The target is a glycosyl transferase family 28 C-terminal domain-containing protein from Curtobacterium, possibly just one domain of it. The site is mostly helical, combining a long helix near the target's C-terminus with neighbouring helices and loops. The binder is a 73-residue minibinder with three helices. All structures and outcomes here are computed rather than measured, so read every effect on binding as a prediction.

Target sequence: MRILVSVGTHEQPFERLLDAVAATIDQRPQDEWIVQFGVGSWHVRTDRVTAADYLDADAMRDALEWSDLLVSQSSPGNVFGALAAGTWPLVLGRSHAAGEHVDDHQIRFARALQELGYATDVGSPDHLAELVAAESSSAPLDRAERTRTAARRARDNERAFRSDVWRVLRDRS

Starting binder: MSFFKIGAALYFDGADEYEDSEDESEEKAMEYLKELVKEIDEDFDFDEDSEDDYELLKELLKLAKKSFKKLFL

Folding the sequences together gives this model.
Amino acid sequence: MRILVSVGTHEQPFERLLDAVAATIDQRPQDEWIVQFGVGSWHVRTDRVTAADYLDADAMRDALEWSDLLVSQSSPGNVFGALAAGTWPLVLGRSHAAGEHVDDHQIRFARALQELGYATDVGSPDHLAELVAAESSSAPLDRAERTRTAARRARDNERAFRSDVWRVLRDRS
Amino acid sequence: MSFFKIGAALYFDGADEYEDSEDESEEKAMEYLKELVKEIDEDFDFDEDSEDDYELLKELLKLAKKSFKKLFL
């Protein structure tokens, strides 16, 4: 599989995710990876891994289009951008207890995304390898249909909200 | 998309890079709402000193909260 990893642009490193990714790469020699590691530590050097501290918008778009899976912090831009590109998101929320964020809101968001069918909540970095293996074992068309369904639902909700906003603007004049 | 950033700011205290307080979360949601309004009506120009434009943003914020209850509940 082709897997994009993104930790975002936070000032705090996301070492729990990067360590889990490094372990998963070691267990899965058949996969290809793009790893955006931000301010975190990244030391894996192998031909199947391309790594950068940051990706600009064009590089991020190209990486999403290339990928089957996104492994990411639970951010709305990454998740809904991935769904729109046909890429399924696996998300891990940054933890306050681990010094990764000022609070635990990303953990709550990751749970909500899974409950609503927009992402898989990794929950713990220890589960990443088995979740990637489960996606590798599933039929590619089933993941594509799940991703397309989630992307369509998200787009339809946005369109309905935009229509409501347009009515408010029209009625004001 | 501005829409999903609005929802994240309101319900998950800015599931983005900057999340210090609830006041900052609503300010971010309003910034994204201004972006959304310009996407819908590119000629719309918010006046930061206008009470009418501020009340419009408050109305849109209430509408977003209702919409995201439906999406997330």
């Amino acid at each position: 599989m082709r897997i994009l990893v993104s930790v975002g642009t936070h000032e705090q490193p996301f070492e729990r995710l990067l360590d889990a990714v490094a372990a998963t790469i070691d267990q899965r020699p058949q996969d290809e990876w793009i790893v955006q590691f931000g301010v975190g530590s990244w030391h894996v050097r192998t031909d199947r891994v391309t790594a950068a501290d940051y990706l600009d918008a064009d590089a991020m778009r190209d990486a999403l289009e290339w990928s089957d899976l996104l492994v990411s912090q639970s951010s709305p831009g990454n998740v809904f951008g991935a769904l729109a590109a046909g890429t399924w998101p696996l998300v891990l929320g940054r933890s306050h207890a681990a010094g990764e964020h000022v609070d635990d809101h990303q953990i709550r968001f990751a749970r909500a995304l899974q409950e609503l069918g927009y992402a898989t909540d990794v929950g713990s970095p220890d589960h990443l390898a088995e979740l990637v293996a489960a996606e590798s074992s599933s039929a590619p068309l089933d993941r594509a249909e799940r991703t397309r369904t989630a992307a369509r639902r998200a787009r339809d909700n946005e369109r309905a909200f935009r229509s409501d906003v347009w009515r408010v603007l029209r009625d004001r004049s | 998309m501005s829409f999903f950033k609005i929802g994240a700011a309101l319900y998950f205290d800015g599931a983005d890079e900057y999340e210090d307080s609830e006041d900052e979360s609503e300010e971010k949601a309003m910034e994204y709402l201004k972006e959304l309004v310009k996407e819908i009506d590119e000629d719309f120009d918010f006046d930061e000193d206008s009470e009418d434009d501020y009340e419009l943003l408050k109305e849109l914020l209430k509408l977003a909260k209702k919409s995201f209850k439906k999406l997330f509940l």

Each candidate is made from the working design, meaning the best one so far, and compared with it.

## Candidate 1: positions 4 and 37

The binder's Phe4 changes to Tyr and Val37 to Met. Phe4, in helix 1, rests against the target's Phe80, Ala154 and Glu158, while Val37, in helix 2, touches Leu169. The modelled interface holds about level, so neither change is kept. Tyr4 trades the Glu158 contact for hydrogen bonds to Asn157 and the Ala154 backbone, and Met37 still meets Leu169. Both changes could be neutral, or they could cancel.

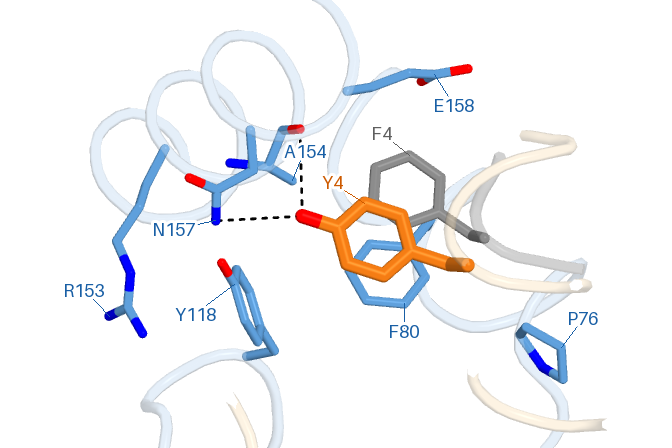
Phe4 to Tyr, with the old side chain gray, the new one orange, and target residues including Phe80, Ala154 and Asn157 blue. In every panel, a dashed line is a polar contact in that particular model; the text counts only contacts that most of the models share.

## Candidate 2: positions 19 and 52

Glu19, in a binder loop, becomes Phe, and Asp52, in helix 3, becomes Gln. The first only grazes the target's Val102 and Asp103, the second Arg172. There is no real shift in the modelled interface, and the starting design stays. Phe19 finds no lasting partner and Gln52 remains marginal, suggesting that both lie too far out to matter much.

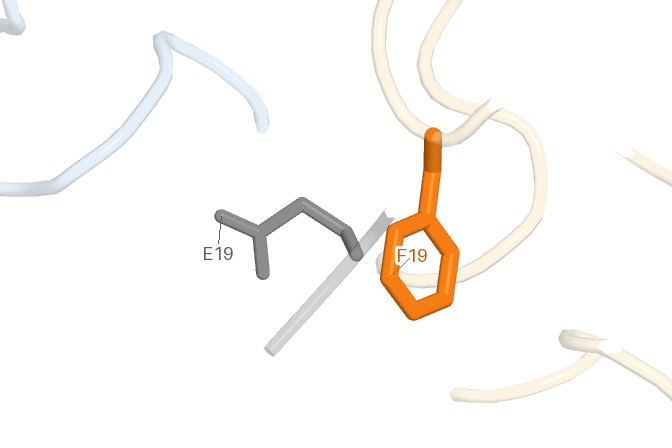
Glu19 to Phe, with the old binder overlaid on the new pose and no target residue near enough to draw.

## Candidate 3: position 60

Leu60 to Ser alters a helix 3 residue that lies against the target's Val165 and Val168. The modelled interface deteriorates. No reliable placement emerges for this binder, so its contacts cannot be read. Serine is small, polar and a poorer helix former, and probably cannot cover two valines as leucine does.

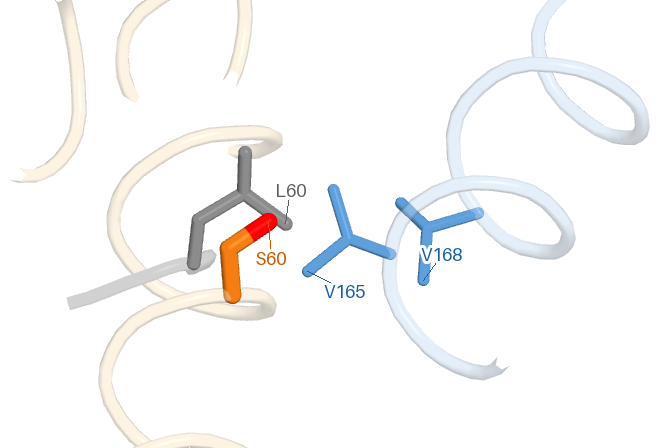
Leu60 to Ser beside the target's Val165 and Val168.

## Candidate 4: position 33

In binder helix 2, Leu33 touches the target's Phe161 and is changed to Arg. The modelled interface deteriorates sharply, leaving no trustworthy bound arrangement. A likely reason is the cost of burying a long, charged side chain in a hydrophobic spot, which could also disturb the binder's own fold.

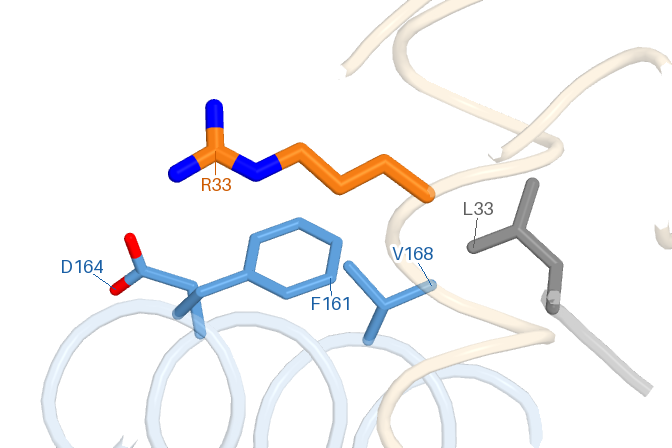
Leu33 to Arg, overlaid on the earlier design's pose, with the target's Phe161, Asp164 and Val168.

## Candidate 5: position 72

Phe72, at the end of binder helix 3, contacts the target's Leu116 and becomes Tyr. The modelled interface is essentially unchanged, so Phe stays. Tyr72 keeps the Leu116 contact, which suggests that the ring does the work and the hydroxyl adds little.

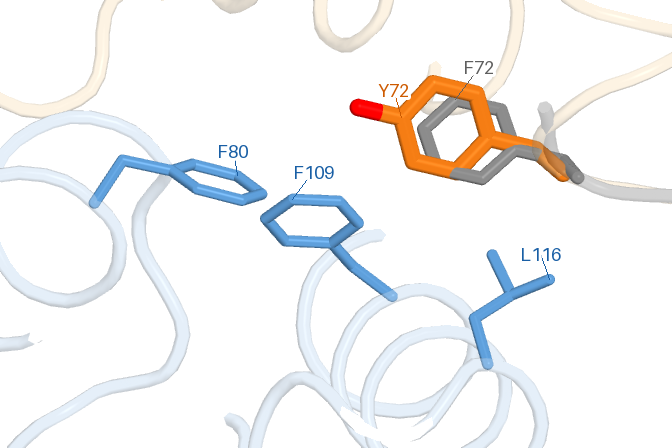
Phe72 to Tyr near the target's Phe80, Phe109 and Leu116.

## Candidate 6: position 19

Glu19 to Val replaces the loop residue that skims the target's Val102 and Asp103. The modelled interface comes out much the same, and the change is dropped. Val19 has no stable target contact. Elsewhere, binder Met1 reaches Gly77 and Leu71 gains a backbone hydrogen bond with Arg153, without evident benefit. As with Phe, a hydrophobic residue here seems to have nothing to settle against.

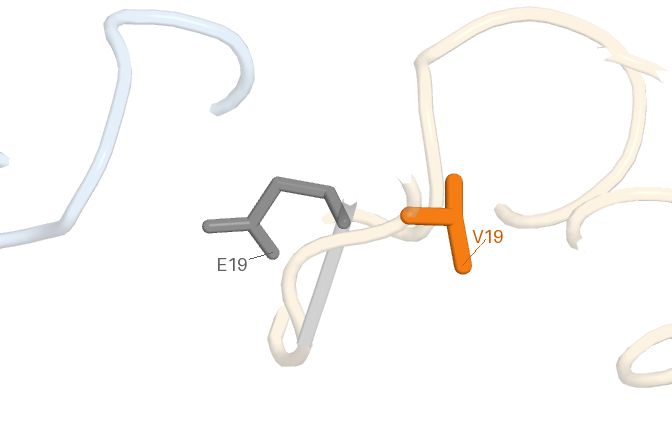
Glu19 to Val, with the old binder superposed on the new pose and no target residue within drawing range.

## Candidate 7: position 40

Ile40, in binder helix 2, sits among the target's Arg162, Val165 and Trp166. With Ile40 changed to Asp, the modelled interface deteriorates. Asp40 forms a salt bridge with Arg162 and a hydrogen bond to Trp166, which binder Val37 and Asp41 now touch too, but it loses Val165. The new polar bonds apparently fail to repay the lost hydrophobic contact and the cost of stripping water from a carboxylate.

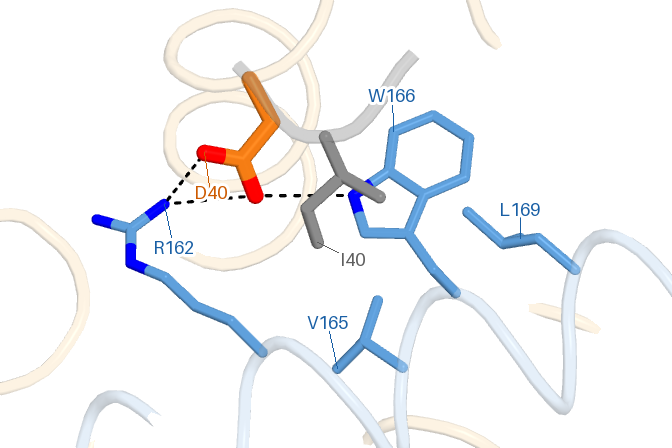
Ile40 to Asp among the target's Arg162, Val165, Trp166 and Leu169.

## Candidate 8: position 8

Ala8 to Val enlarges a helix 1 residue that touches the target's Pro76. The modelled interface improves, and Val8 enters the working design. It retains Pro76 and also reaches Phe109, while binder Leu36 picks up Val165. The two extra methyl groups plausibly fill a small hydrophobic gap that alanine leaves open.

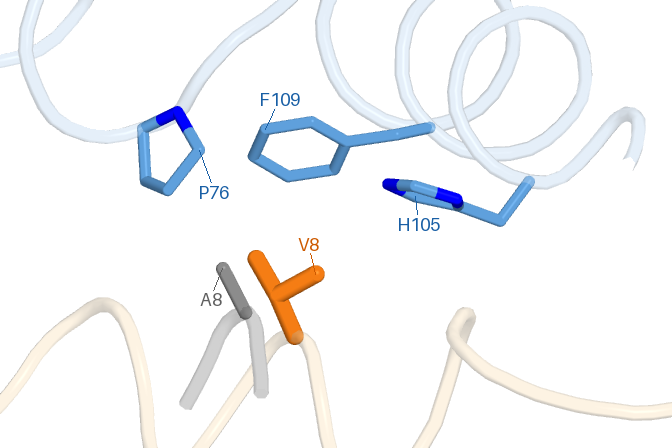
Ala8 to Val with the target's Pro76, His105 and Phe109.

## Candidate 9: position 3

Phe3, in binder helix 1, lies across the target's Asn157, Glu158 and Phe161 and is changed to Asp. The modelled interface deteriorates. Asp3 still touches Glu158 and Phe161, but puts a negative charge beside the glutamate. Binder Ser2 gains a hydrogen bond to Arg162, while Phe44 and Leu71 lose their packing against Leu169 and Asn157, respectively. Charge repulsion and the missing ring probably both contribute.

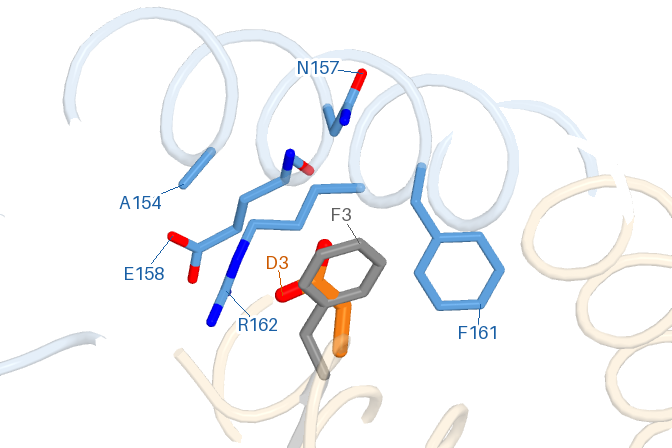
Phe3 to Asp facing target residues including Asn157, Glu158 and Phe161.

## Candidate 10: position 37

Val37 to Glu changes the helix 2 contact with the target's Leu169. Here the modelled interface deteriorates badly, and the binder cannot be placed with confidence. Since Met was tolerated alongside Tyr4, the trouble is more likely charge against a hydrophobic surface than extra length.

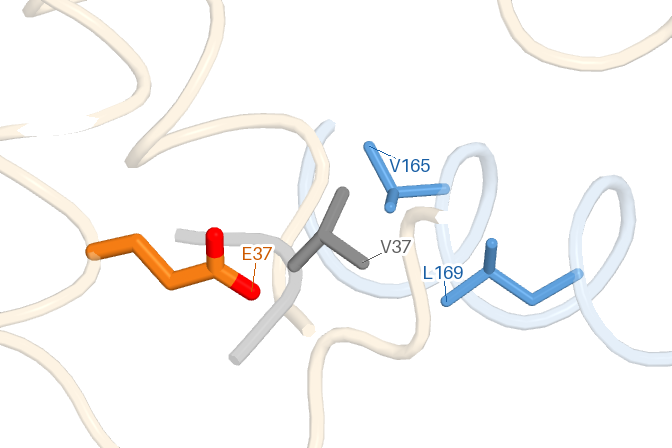
Val37 to Glu, overlaid on the earlier design's pose, with the target's Val165 and Leu169.

## Candidate 11: positions 3 and 8

Helix 1 takes two changes, Phe3 to Asn and Val8 to Trp. Phe3 contacts the target's Asn157, Glu158 and Phe161, and Val8 contacts Pro76 and Phe109. With both in place, the modelled interface deteriorates. Asn3 merely brushes Glu158, Trp8 keeps only Pro76, and binder Phe12 loses Arg108 and Ala112. Asn may be too small and polar, and Trp bulky enough to displace the helix, but their effects cannot be separated.

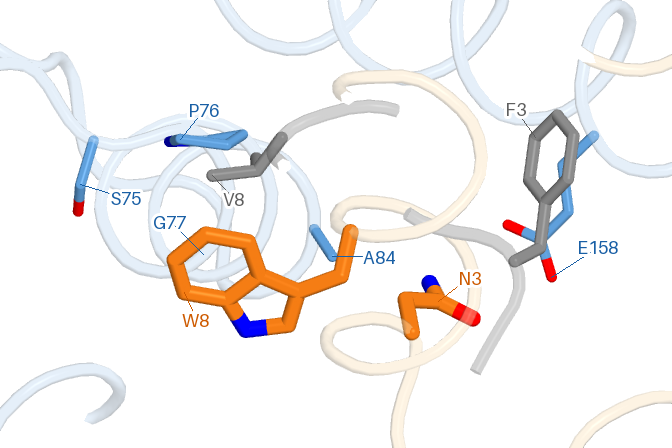
Val8 to Trp and Phe3 to Asn, with the old binder overlaid on the new pose, near target residues including Pro76, Gly77 and Glu158.

## Candidate 12: position 4

Phe4 to Tyr now comes alone, at the ring touching the target's Phe80, Ala154 and Glu158. The modelled interface improves, so Tyr4 joins Val8 in the working design. It keeps Phe80 and Ala154 and hydrogen bonds to the Ala154 backbone, probably adding a polar anchor while preserving most of the packing. Candidate 1 may have hidden this benefit because it carried Met37 or lacked Val8.

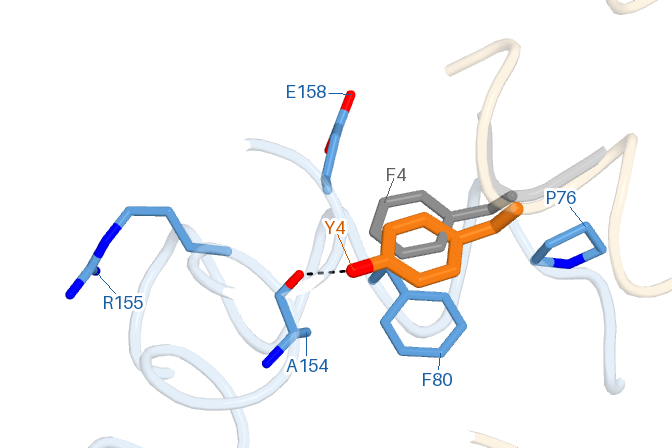
Phe4 to Tyr beside target residues including Phe80, Ala154 and Glu158.

## Candidate 13: position 3

Phe3 to Tyr adds a hydroxyl to the binder ring over the target's Asn157, Glu158 and Phe161. The modelled interface stays about where it was, and Phe3 is retained. Tyr3 has the same partners. New hydrogen bonds appear elsewhere, from binder Tyr4 to Glu158 and, involving backbone, from Lys70 to Arg153 and Leu71 to Tyr118, yet they bring no clear predicted gain.

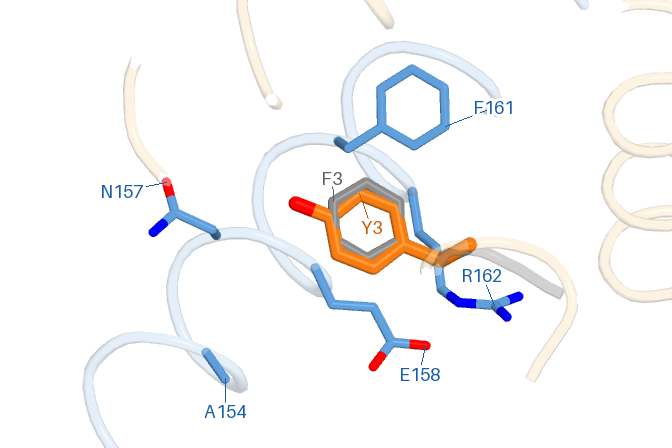
Phe3 to Tyr with target residues including Asn157, Glu158 and Phe161.

## Candidate 14: positions 5 and 67

Lys5 in binder helix 1 and Ser67 in helix 3 both become Asp. Lys5 makes glancing contact with the target's Pro76, and Ser67 touches Phe161. The modelled interface improves, and both changes carry forward. Asp5 settles against Pro76, while Asp67 keeps Phe161 despite the nearby negative charge of Asp164. Binder Tyr4 gains a hydrogen bond to Asn157, and Phe72 reaches Phe109. The binder may be seating better overall, but neither change can be credited alone.

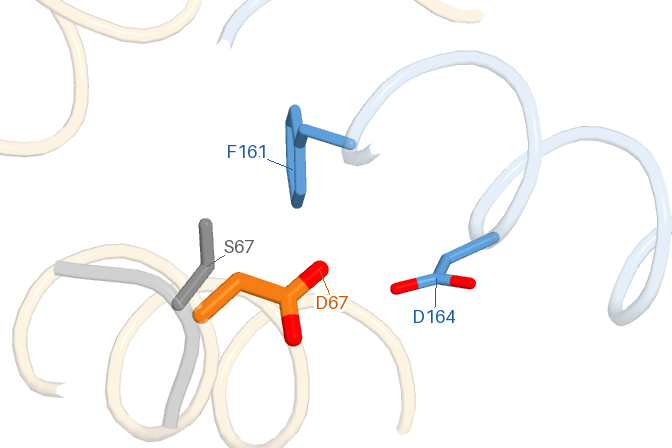
Ser67 to Asp next to the target's Phe161 and Asp164.

## Candidate 15: positions 9 and 71

Ala9 to Glu in helix 1 is paired with Leu71 to Glu in helix 3. Ala9 has no consistent target partner, while Leu71 meets the target's Asn157 through packing and a backbone hydrogen bond. The modelled interface deteriorates. Glu9 remains unengaged, but Glu71 hydrogen bonds to Tyr118 and Asn157 and forms a salt bridge with Arg153, and binder Phe72 gains Ala112. These contacts do not explain the result. Desolvation or added charge on an already acidic binder might.

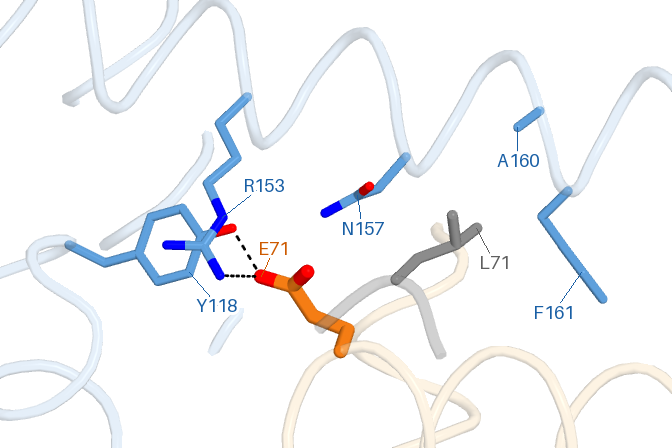
Leu71 to Glu among target residues including Tyr118, Arg153 and Asn157.

## Candidate 16: position 64

Ala64, in binder helix 3, faces the target's Phe161 and becomes Leu. The modelled interface deteriorates by a wide margin. Leu64 still touches Phe161, but contacts shift elsewhere: binder Phe3 loses Asn157 and Phe12 loses Ala112, while Asp5, Leu36 and Ile40 gain partners. The likely reading is that leucine needs more room than this spot offers and pushes the helices out of position.

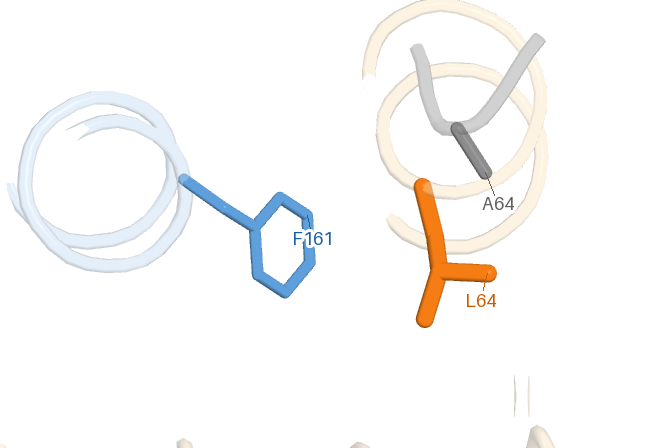
Ala64 to Leu against the target's Phe161.

## Candidate 17: positions 3 and 71

This candidate combines Phe3 to Tyr with Leu71 to Glu. Both old residues touch the target's Asn157, and Phe3 also covers Glu158 and Phe161. The modelled interface deteriorates. Tyr3 keeps its packing but loses a backbone hydrogen bond with Glu158, and Glu71 bonds to Tyr118 and Asn157. Binder Tyr4 loses its bond to Ala154, and Leu63 leaves Phe161 and Asp164. Those losses may outweigh the new bonds, with either change potentially responsible.

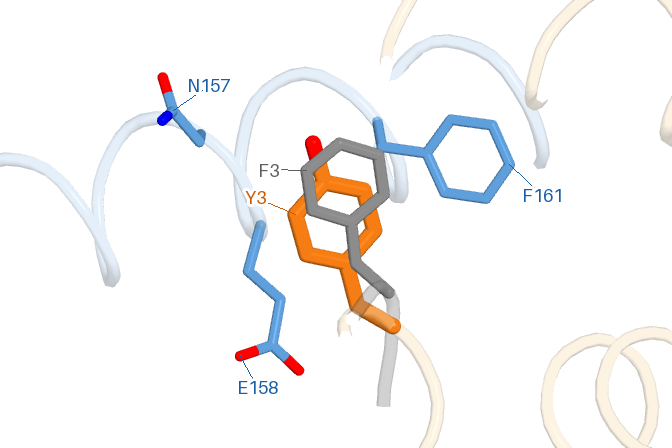
Phe3 to Tyr near the target's Asn157, Glu158 and Phe161.

## Candidate 18: position 3

Phe3 to Tyr is made alone, now with Asp5 and Asp67 present. Phe3 lies on the target's Asn157, Glu158 and Phe161, with a backbone hydrogen bond to Glu158. The modelled interface deteriorates. Tyr3 preserves the packing but not that bond, and binder Asp67 no longer sits close to Asp164. The same change was neutral in candidate 13, so the present fit may be less accommodating. It could also account for candidate 17 without implicating Glu71.

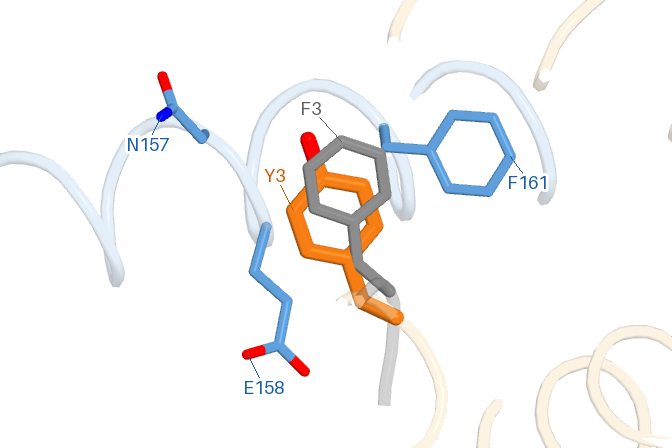
Phe3 to Tyr alongside the target's Asn157, Glu158 and Phe161.

## The resulting design

The best design is candidate 14, carrying Phe4 to Tyr, Lys5 to Asp, Ala8 to Val and Ser67 to Asp. Its modelled interface improves greatly on the start and is predicted with confidence.

Final binder: MSFYDIGVALYFDGADEYEDSEDESEEKAMEYLKELVKEIDEDFDFDEDSEDDYELLKELLKLAKKDFKKLFL

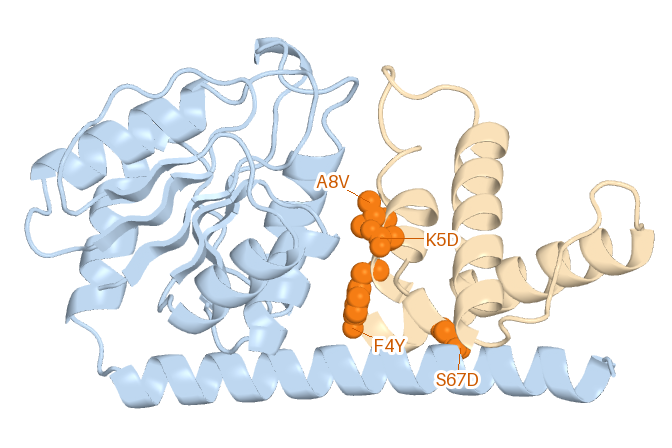
The whole final complex, with the target pale blue, the binder pale orange and the changed side chains as orange spheres.

## What this target wants

The predictions favor hydrophobic coverage of the target's Phe161, Val165, Val168 and Leu169, supplied by binder Leu33, Val37, Ile40 and Leu60, with Phe at position 3 and a small Ala at 64. Salt bridges flank this strip, from binder Glu39 to Arg162 and Asp53 to Arg172, though their importance is untested.

On the neighbouring patch, the predictions favor modest additions: Val at binder position 8 to span the target's Pro76 and Phe109, and Tyr at 4 to touch Phe80 and bond to the Ala154 backbone. Asp5 and Asp67 are favored as a pair, position 72 accepts Phe or Tyr, and hydrophobic residues at 19 offer no evident gain.

The changes to avoid, by these models, are charged or small polar residues on the hydrophobic strip, extra bulk at 64, and loss of the ring at 3. A new salt bridge or hydrogen bond is no assurance of better predicted binding when it costs a well-fitted hydrophobic contact.